Interviewer: The target is the TRAM domain of RlmD, the 23S rRNA (uracil(1939)-C(5))-methyltransferase of Burkholderia thailandensis.

Target: ASHAGAATDRAPVLDIDSLDMEARGVGRAVDENGEPGKVIFVEGALPGERVTYSSFRRKPTYEQAQVVD

Starting minibinder: SNAALAMRLFNQGINKFLDKAKQQGVSRSLILKYVRKIAPIFKQVMEEEMAEARRRQGGEKAELSMEQVRKIMSIMRPAMTILLKEAVANQ

Co-folded model of the target and the binder:
């Protein structure tokens, strides 16, 4: 996701499924094999939205991010 | 688990809040502001009920009772109603 093409690279996209107790939108990334990947907690995103995001903390099993655009 | 049930009911309430706010013309930015007011209330009530469950059951394997889930939602539903009215009034 972070290596999408050249200078016109777009931030990764995520469908937001739910809200957590920190008011972050929650979605699950899809890995390069099409399998479910990390859970991503996205600040500024709401359930039902499709957002572009930028991670500011990346762990083996989850990421924390914010909405970009 | 009953904690998972409470989370699901919370999200159902959030989705209803979103739908009603959008239906009444509340902007996305204002909706987000109010969702950020709602989530901490749920967090606090959940933490209080989990602490009570741990006291009654003596440990880290404590589970919320259905009575506790109902209590959480009895607080959350009116809170969401009040905050929806405020969001509509402040748009």

Designer: Every structure and outcome here is a computed prediction, plausible but untested by experiment.

Interviewer: What does the binder mutant L18M/R28Y/F42E do?

Designer: Leu18 rests against target Leu46 and Pro47, and Phe42 against target Met21. Arg28 forms a salt bridge with target Glu49 and a hydrogen bond to the target's Gly44 backbone. The mutant is predicted to weaken binding greatly, so the starting design remains the parent, the best so far. No reliable pose emerges. Losing the salt bridge and putting a charge beside the hydrophobic target Met21 may both contribute.

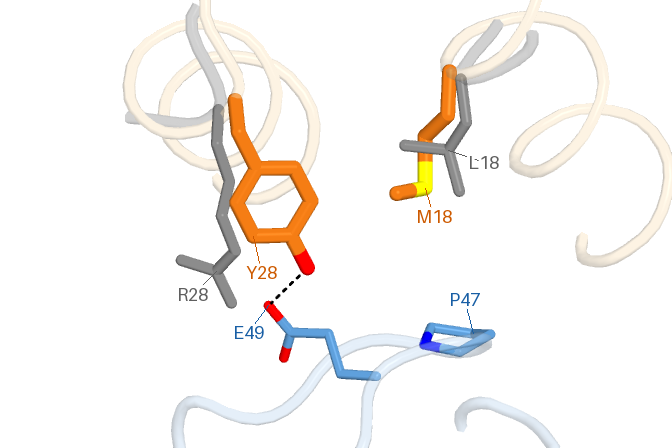
R28Y and L18M, with the old binder overlaid on the new pose, old side chains gray, new ones orange, and target Pro47 and Glu49 blue. These views use one predicted model apiece and draw its polar contacts as dashes; only those that persist from model to model count as bonds in the text.

Interviewer: R28H/S29A/P40A replaces that arginine again. What do the other two touch?

Designer: Ser29 has no steady target contact, and Pro40 grazes target Met21. This mutant ranks lower. His28 lies against target Leu46 and Glu49 and hydrogen-bonds to the latter. Shorter and mostly uncharged, it loses the salt bridge and backbone bond, a likely cause, though not an isolated one.

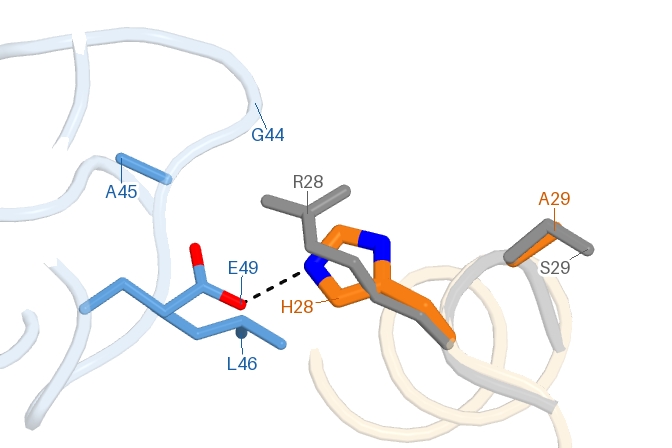
R28H and S29A with target Gly44, Ala45, Leu46 and Glu49.

Interviewer: And N15P/D19A/P40A?

Designer: Asn15 brushes target Pro47, Pro40 brushes target Met21, and Asp19 has no lasting partner on the target. Computed binding goes down. Both light contacts vanish, although binder Ile14 gains target Pro47 and binder Arg36 forms a salt bridge with target Glu43. Proline lacks a backbone amide hydrogen and may disrupt helix 1.

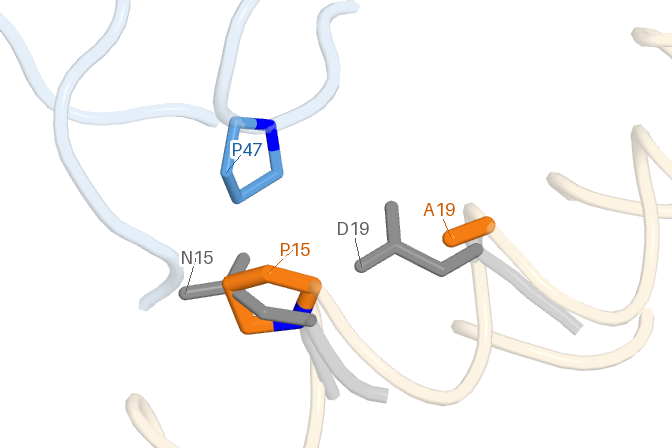
N15P and D19A with target Pro47.

Interviewer: What about A21S/I41V?

Designer: Neither Ala21 in helix 1 nor Ile41 in helix 2 steadily contacts the target. The pair is predicted to strengthen binding, and this mutant becomes the parent. The new residues also stay off the interface, but binder Arg28 now leans on target Leu46. The helices may settle differently, though neither substitution can be credited alone.

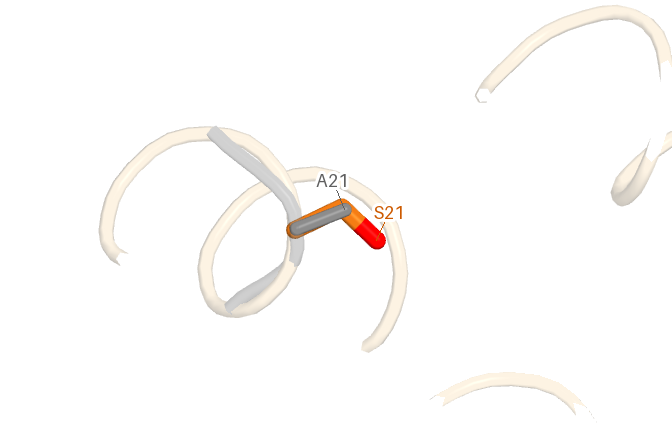
A21S, with no target residue close enough to draw.

Interviewer: How does K33E/P40A fare on that parent?

Designer: Lys33 is off the interface, and Pro40 only skims target Met21. Computed binding is essentially unchanged, so the parent stays. Neither replacement engages the target, which may be why even a charge reversal is tolerated.

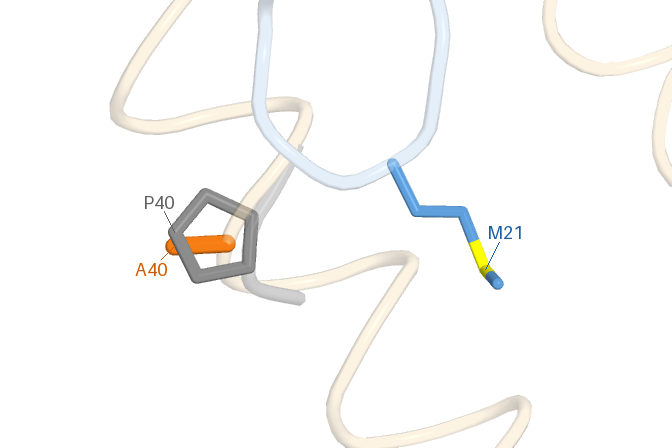
P40A with target Met21.

Interviewer: And R36Q/L84F?

Designer: Arg36 lightly touches target Ala23 and Gly44, while Leu84 lies outside the interface in helix 3. The mutant ranks about level and is not kept. Gln36 still grazes target Ala23, and Phe84 adds no contact. The arginine's charge seems dispensable here.

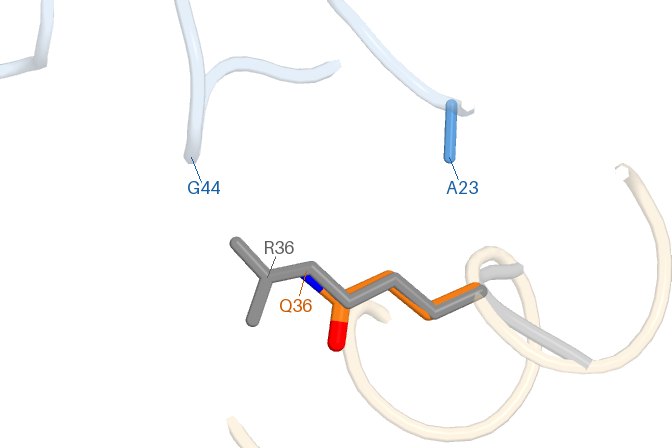
R36Q with target Ala23 and Gly44.

Interviewer: What happens with N11V/R28H/K43V?

Designer: Asn11 sits against target Ser18 and hydrogen-bonds to the target's Leu19 backbone. Arg28 holds target Gly44, Leu46 and Glu49. Lys43 lies along target Met21 and Glu22, forming a salt bridge with the latter. The mutant is predicted to destabilize the complex severely, and its pose is uncertain. Valine side chains cannot form hydrogen bonds or salt bridges, so several polar anchors probably disappear together.

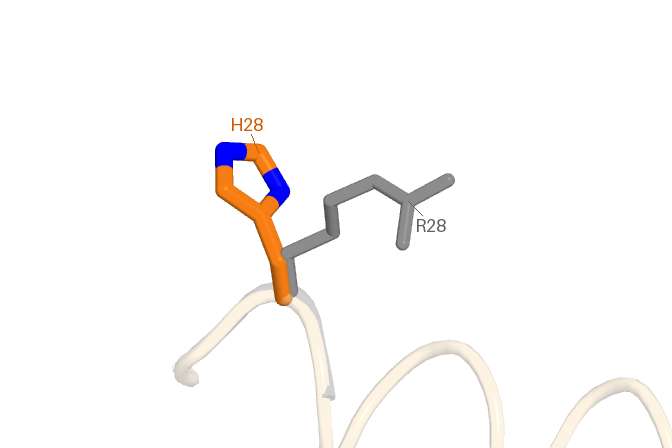
R28H, with the old binder overlaid on the new pose and no target residue near enough to draw.

Interviewer: And D19N/S21A/V41I?

Designer: This undoes the parent's two substitutions and neutralizes Asp19, all at positions without steady target contact. It ranks slightly lower. The replacements add no contacts, and binder Arg28 loses target Leu46, possibly reflecting a small shift in the helices.

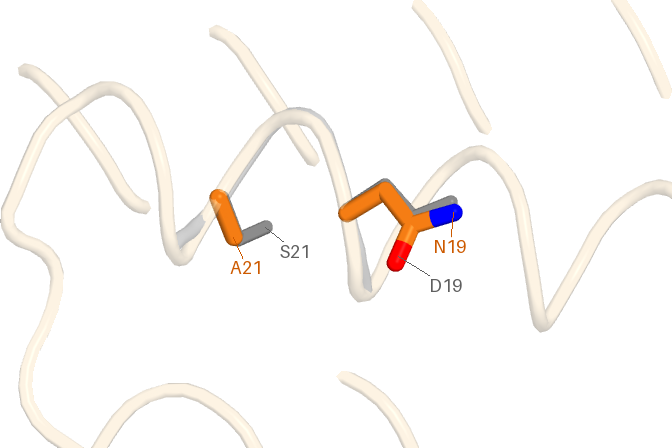
D19N and S21A, with no target residue in drawing range.

Interviewer: What does F10A/N11A/K43R do?

Designer: Phe10 covers target Leu19, Asn11 bonds to that residue's backbone, and Lys43 pairs with target Glu22. Computed binding goes down sharply, leaving no trustworthy pose. Arginine preserves the charge, so I suspect the alanines, which remove a hydrophobic ring and a hydrogen-bonding amide, but the effects are not separated.

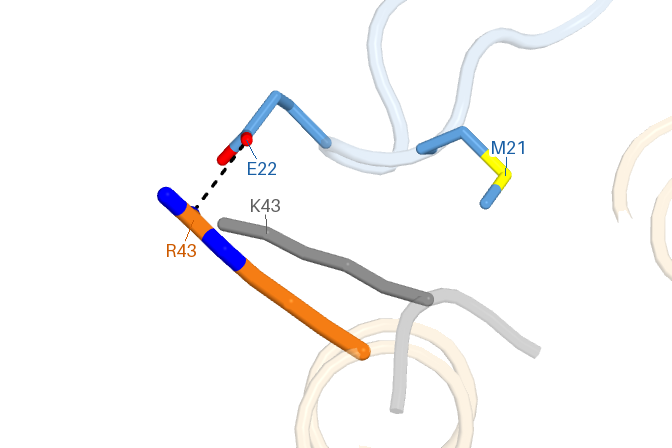
K43R with target Met21 and Glu22.

Interviewer: How about N11Q/N15F?

Designer: Asn11 meets target Ser18 and the Leu19 backbone, while Asn15 just reaches target Pro47. The pair is predicted to weaken binding slightly. Gln11 keeps both interactions, and Phe15 settles against target Pro47. Target Met21 gains binder Ala39 but loses binder Met7, so the larger side chains may nudge helix 1 out of position.

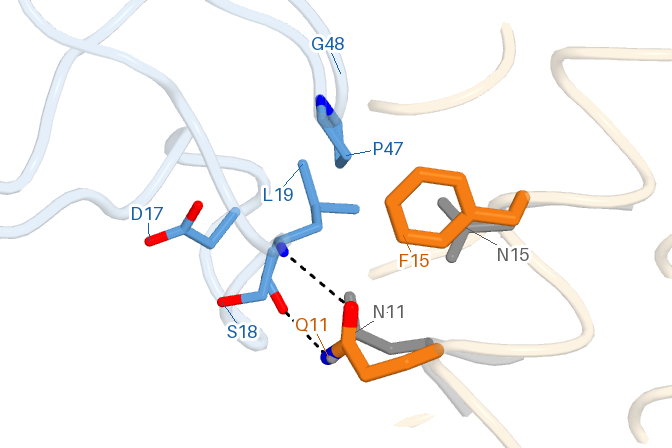
N11Q and N15F with target Ser18, Leu19, Pro47 and their neighbours.

Interviewer: And G13D/K37L/A87M?

Designer: Gly13, Lys37 and Ala87, one in each helix, are all off the interface. The ranking hardly moves, and the parent stands. The replacements make no steady target contacts either. Binder Ala39 picks up target Met21 while binder Arg28 releases target Leu46, with no evident net effect.

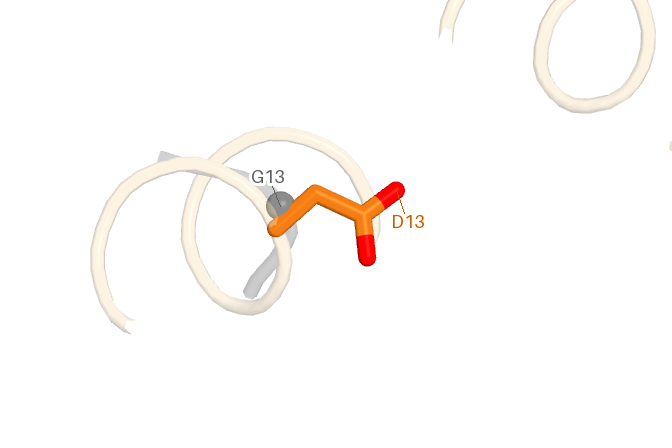
G13D, with no target residue close enough to show.

Interviewer: What comes of I14L/V35M/M46I?

Designer: Ile14 touches target Leu19, Val35 spans target Leu19 and Leu46, and Met46 meets target Met21. The mutant ranks far lower and cannot be placed reliably on the target. All three replacements remain hydrophobic, which suggests that side-chain length and branching matter on this patch.

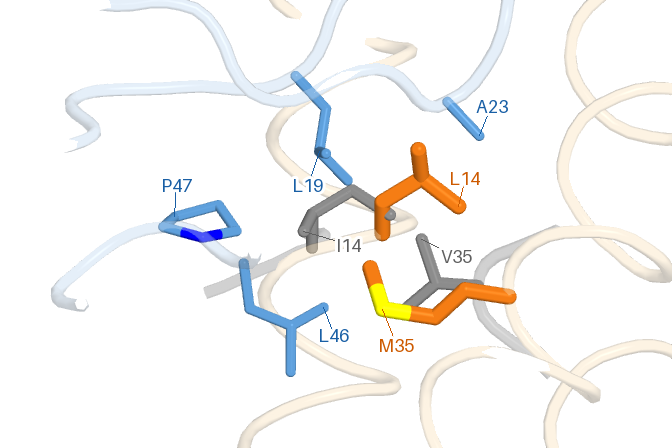
V35M and I14L with target Leu19, Ala23, Leu46 and Pro47.

Interviewer: And V41I/M80F/A87M?

Designer: Val41, Met80 and Ala87 lack steady target contacts. Computed binding stays about the same, and so the parent is retained. The new residues remain off the interface, and binder Arg28 again loses target Leu46, suggesting that this contact matters little by itself.

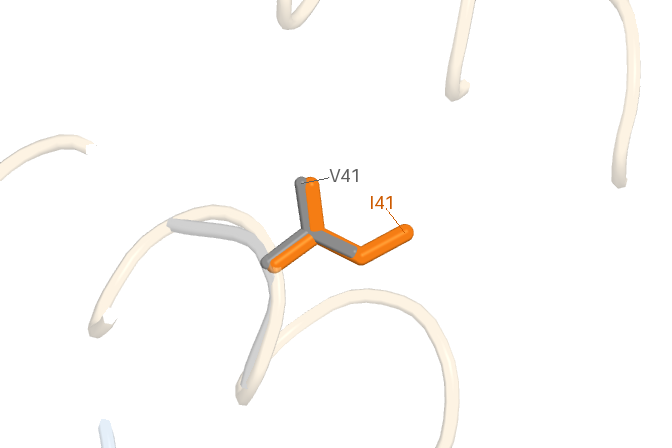
V41I, with no target residue in drawing range.

Interviewer: What about K16R/S29A/E60D?

Designer: Lys16, Ser29 and the loop residue Glu60 all lie outside the interface. The mutant ranks alongside the parent and is set aside. These mild substitutions create no target contacts, which probably explains the indifference.

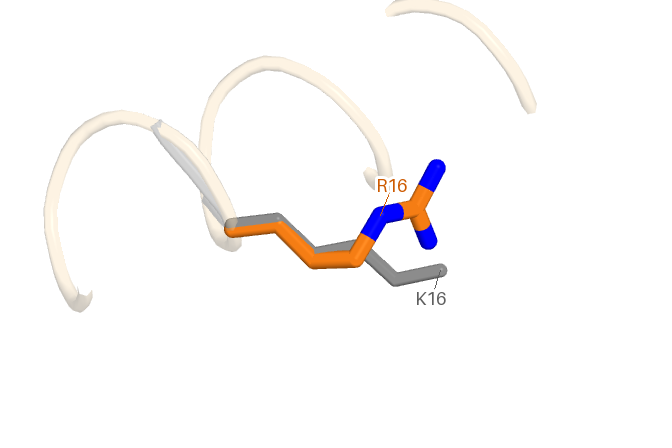
K16R, with no target residue near enough to show.

Interviewer: And P40A/V45A/P78G?

Designer: Pro40 grazes target Met21, while Val45 and Pro78 have no steady target contact. The mutant is predicted to stabilize the complex slightly and becomes the parent. No replacement engages the target, and binder Arg28 leaves target Leu46, so the contacts do not explain the gain. Removing prolines might relax helices 2 and 3, although earlier mutants containing P40A show no improvement.

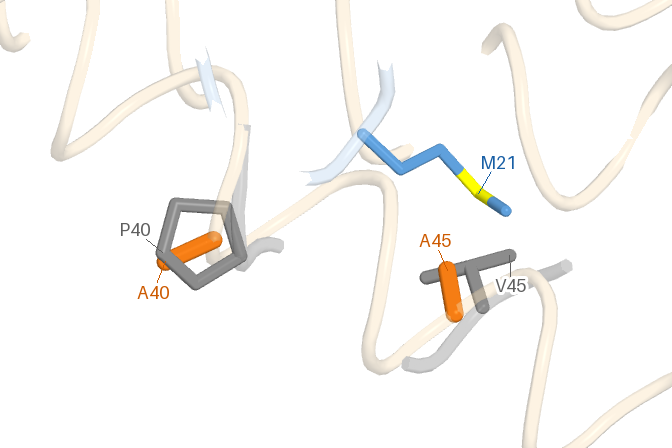
P40A and V45A with target Met21.

Interviewer: What does I82R/L84F/A87Q do?

Designer: Ile82, Leu84 and Ala87 sit in helix 3, off the interface. Computed binding goes up, making this the new parent. None of the replacements steadily touches the target, so the effect may act through the binder's fold. L84F brings no gain alongside R36Q, and no single substitution can take the credit here.

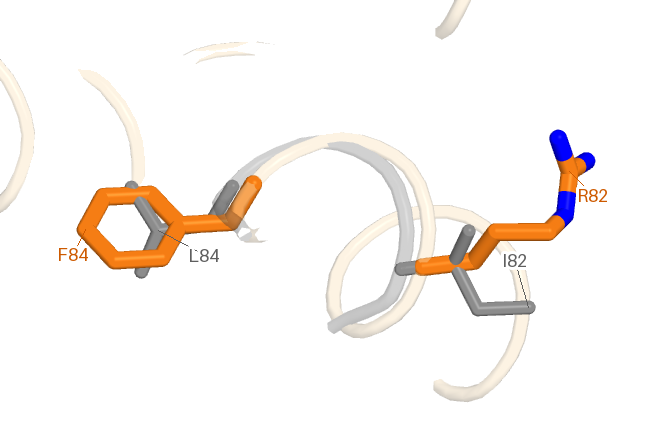
I82R and L84F, with no target residue close enough to draw.

Interviewer: Which design is best overall?

Designer: That one, which carries A21S/I41V, P40A/V45A/P78G and I82R/L84F/A87Q. It ranks far higher than the start, with a confidently predicted interface.

Final sequence: SNAALAMRLFNQGINKFLDKSKQQGVSRSLILKYVRKIAAVFKQAMEEEMAEARRRQGGEKAELSMEQVRKIMSIMRGAMTRLFKEQVANQ

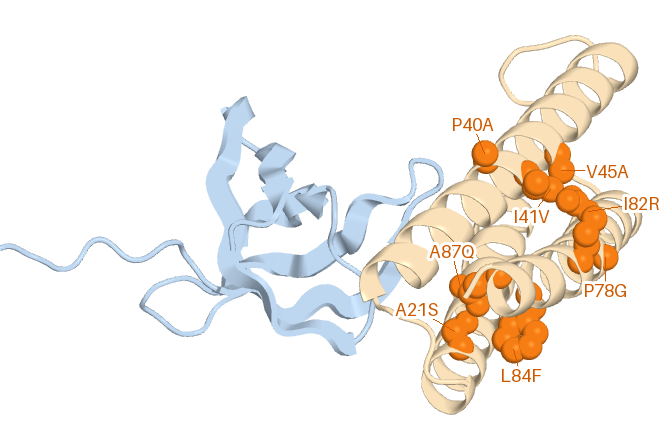
The final complex, with the target pale blue, the binder pale orange, and side chains that differ from the start as orange spheres.

Interviewer: So what does this target want from a binder?

Designer: The predictions favor a closely fitted hydrophobic face on helices 1 and 2. Binder Phe10, Ile14 and Val35 cover target Leu19, while binder Met7, Phe42 and Met46 surround target Met21. Binder Leu18, Leu32 and Val35 meet target Leu46, and binder Arg36 and Ala39 rest on target Ala23.

They also favor three polar anchors on the binder: an amide at position 11 for the target's Leu19 backbone, Arg28 for target Glu49 and the Gly44 backbone, and Lys43 for target Glu22.

Because the substitutions come in groups, individual roles are inferred. Still, the predictions argue against removing those anchors, charging or reshaping the hydrophobic face, or putting proline in the middle of helix 1. They favor preserving that face and varying the supporting positions, where all the computed gains arise.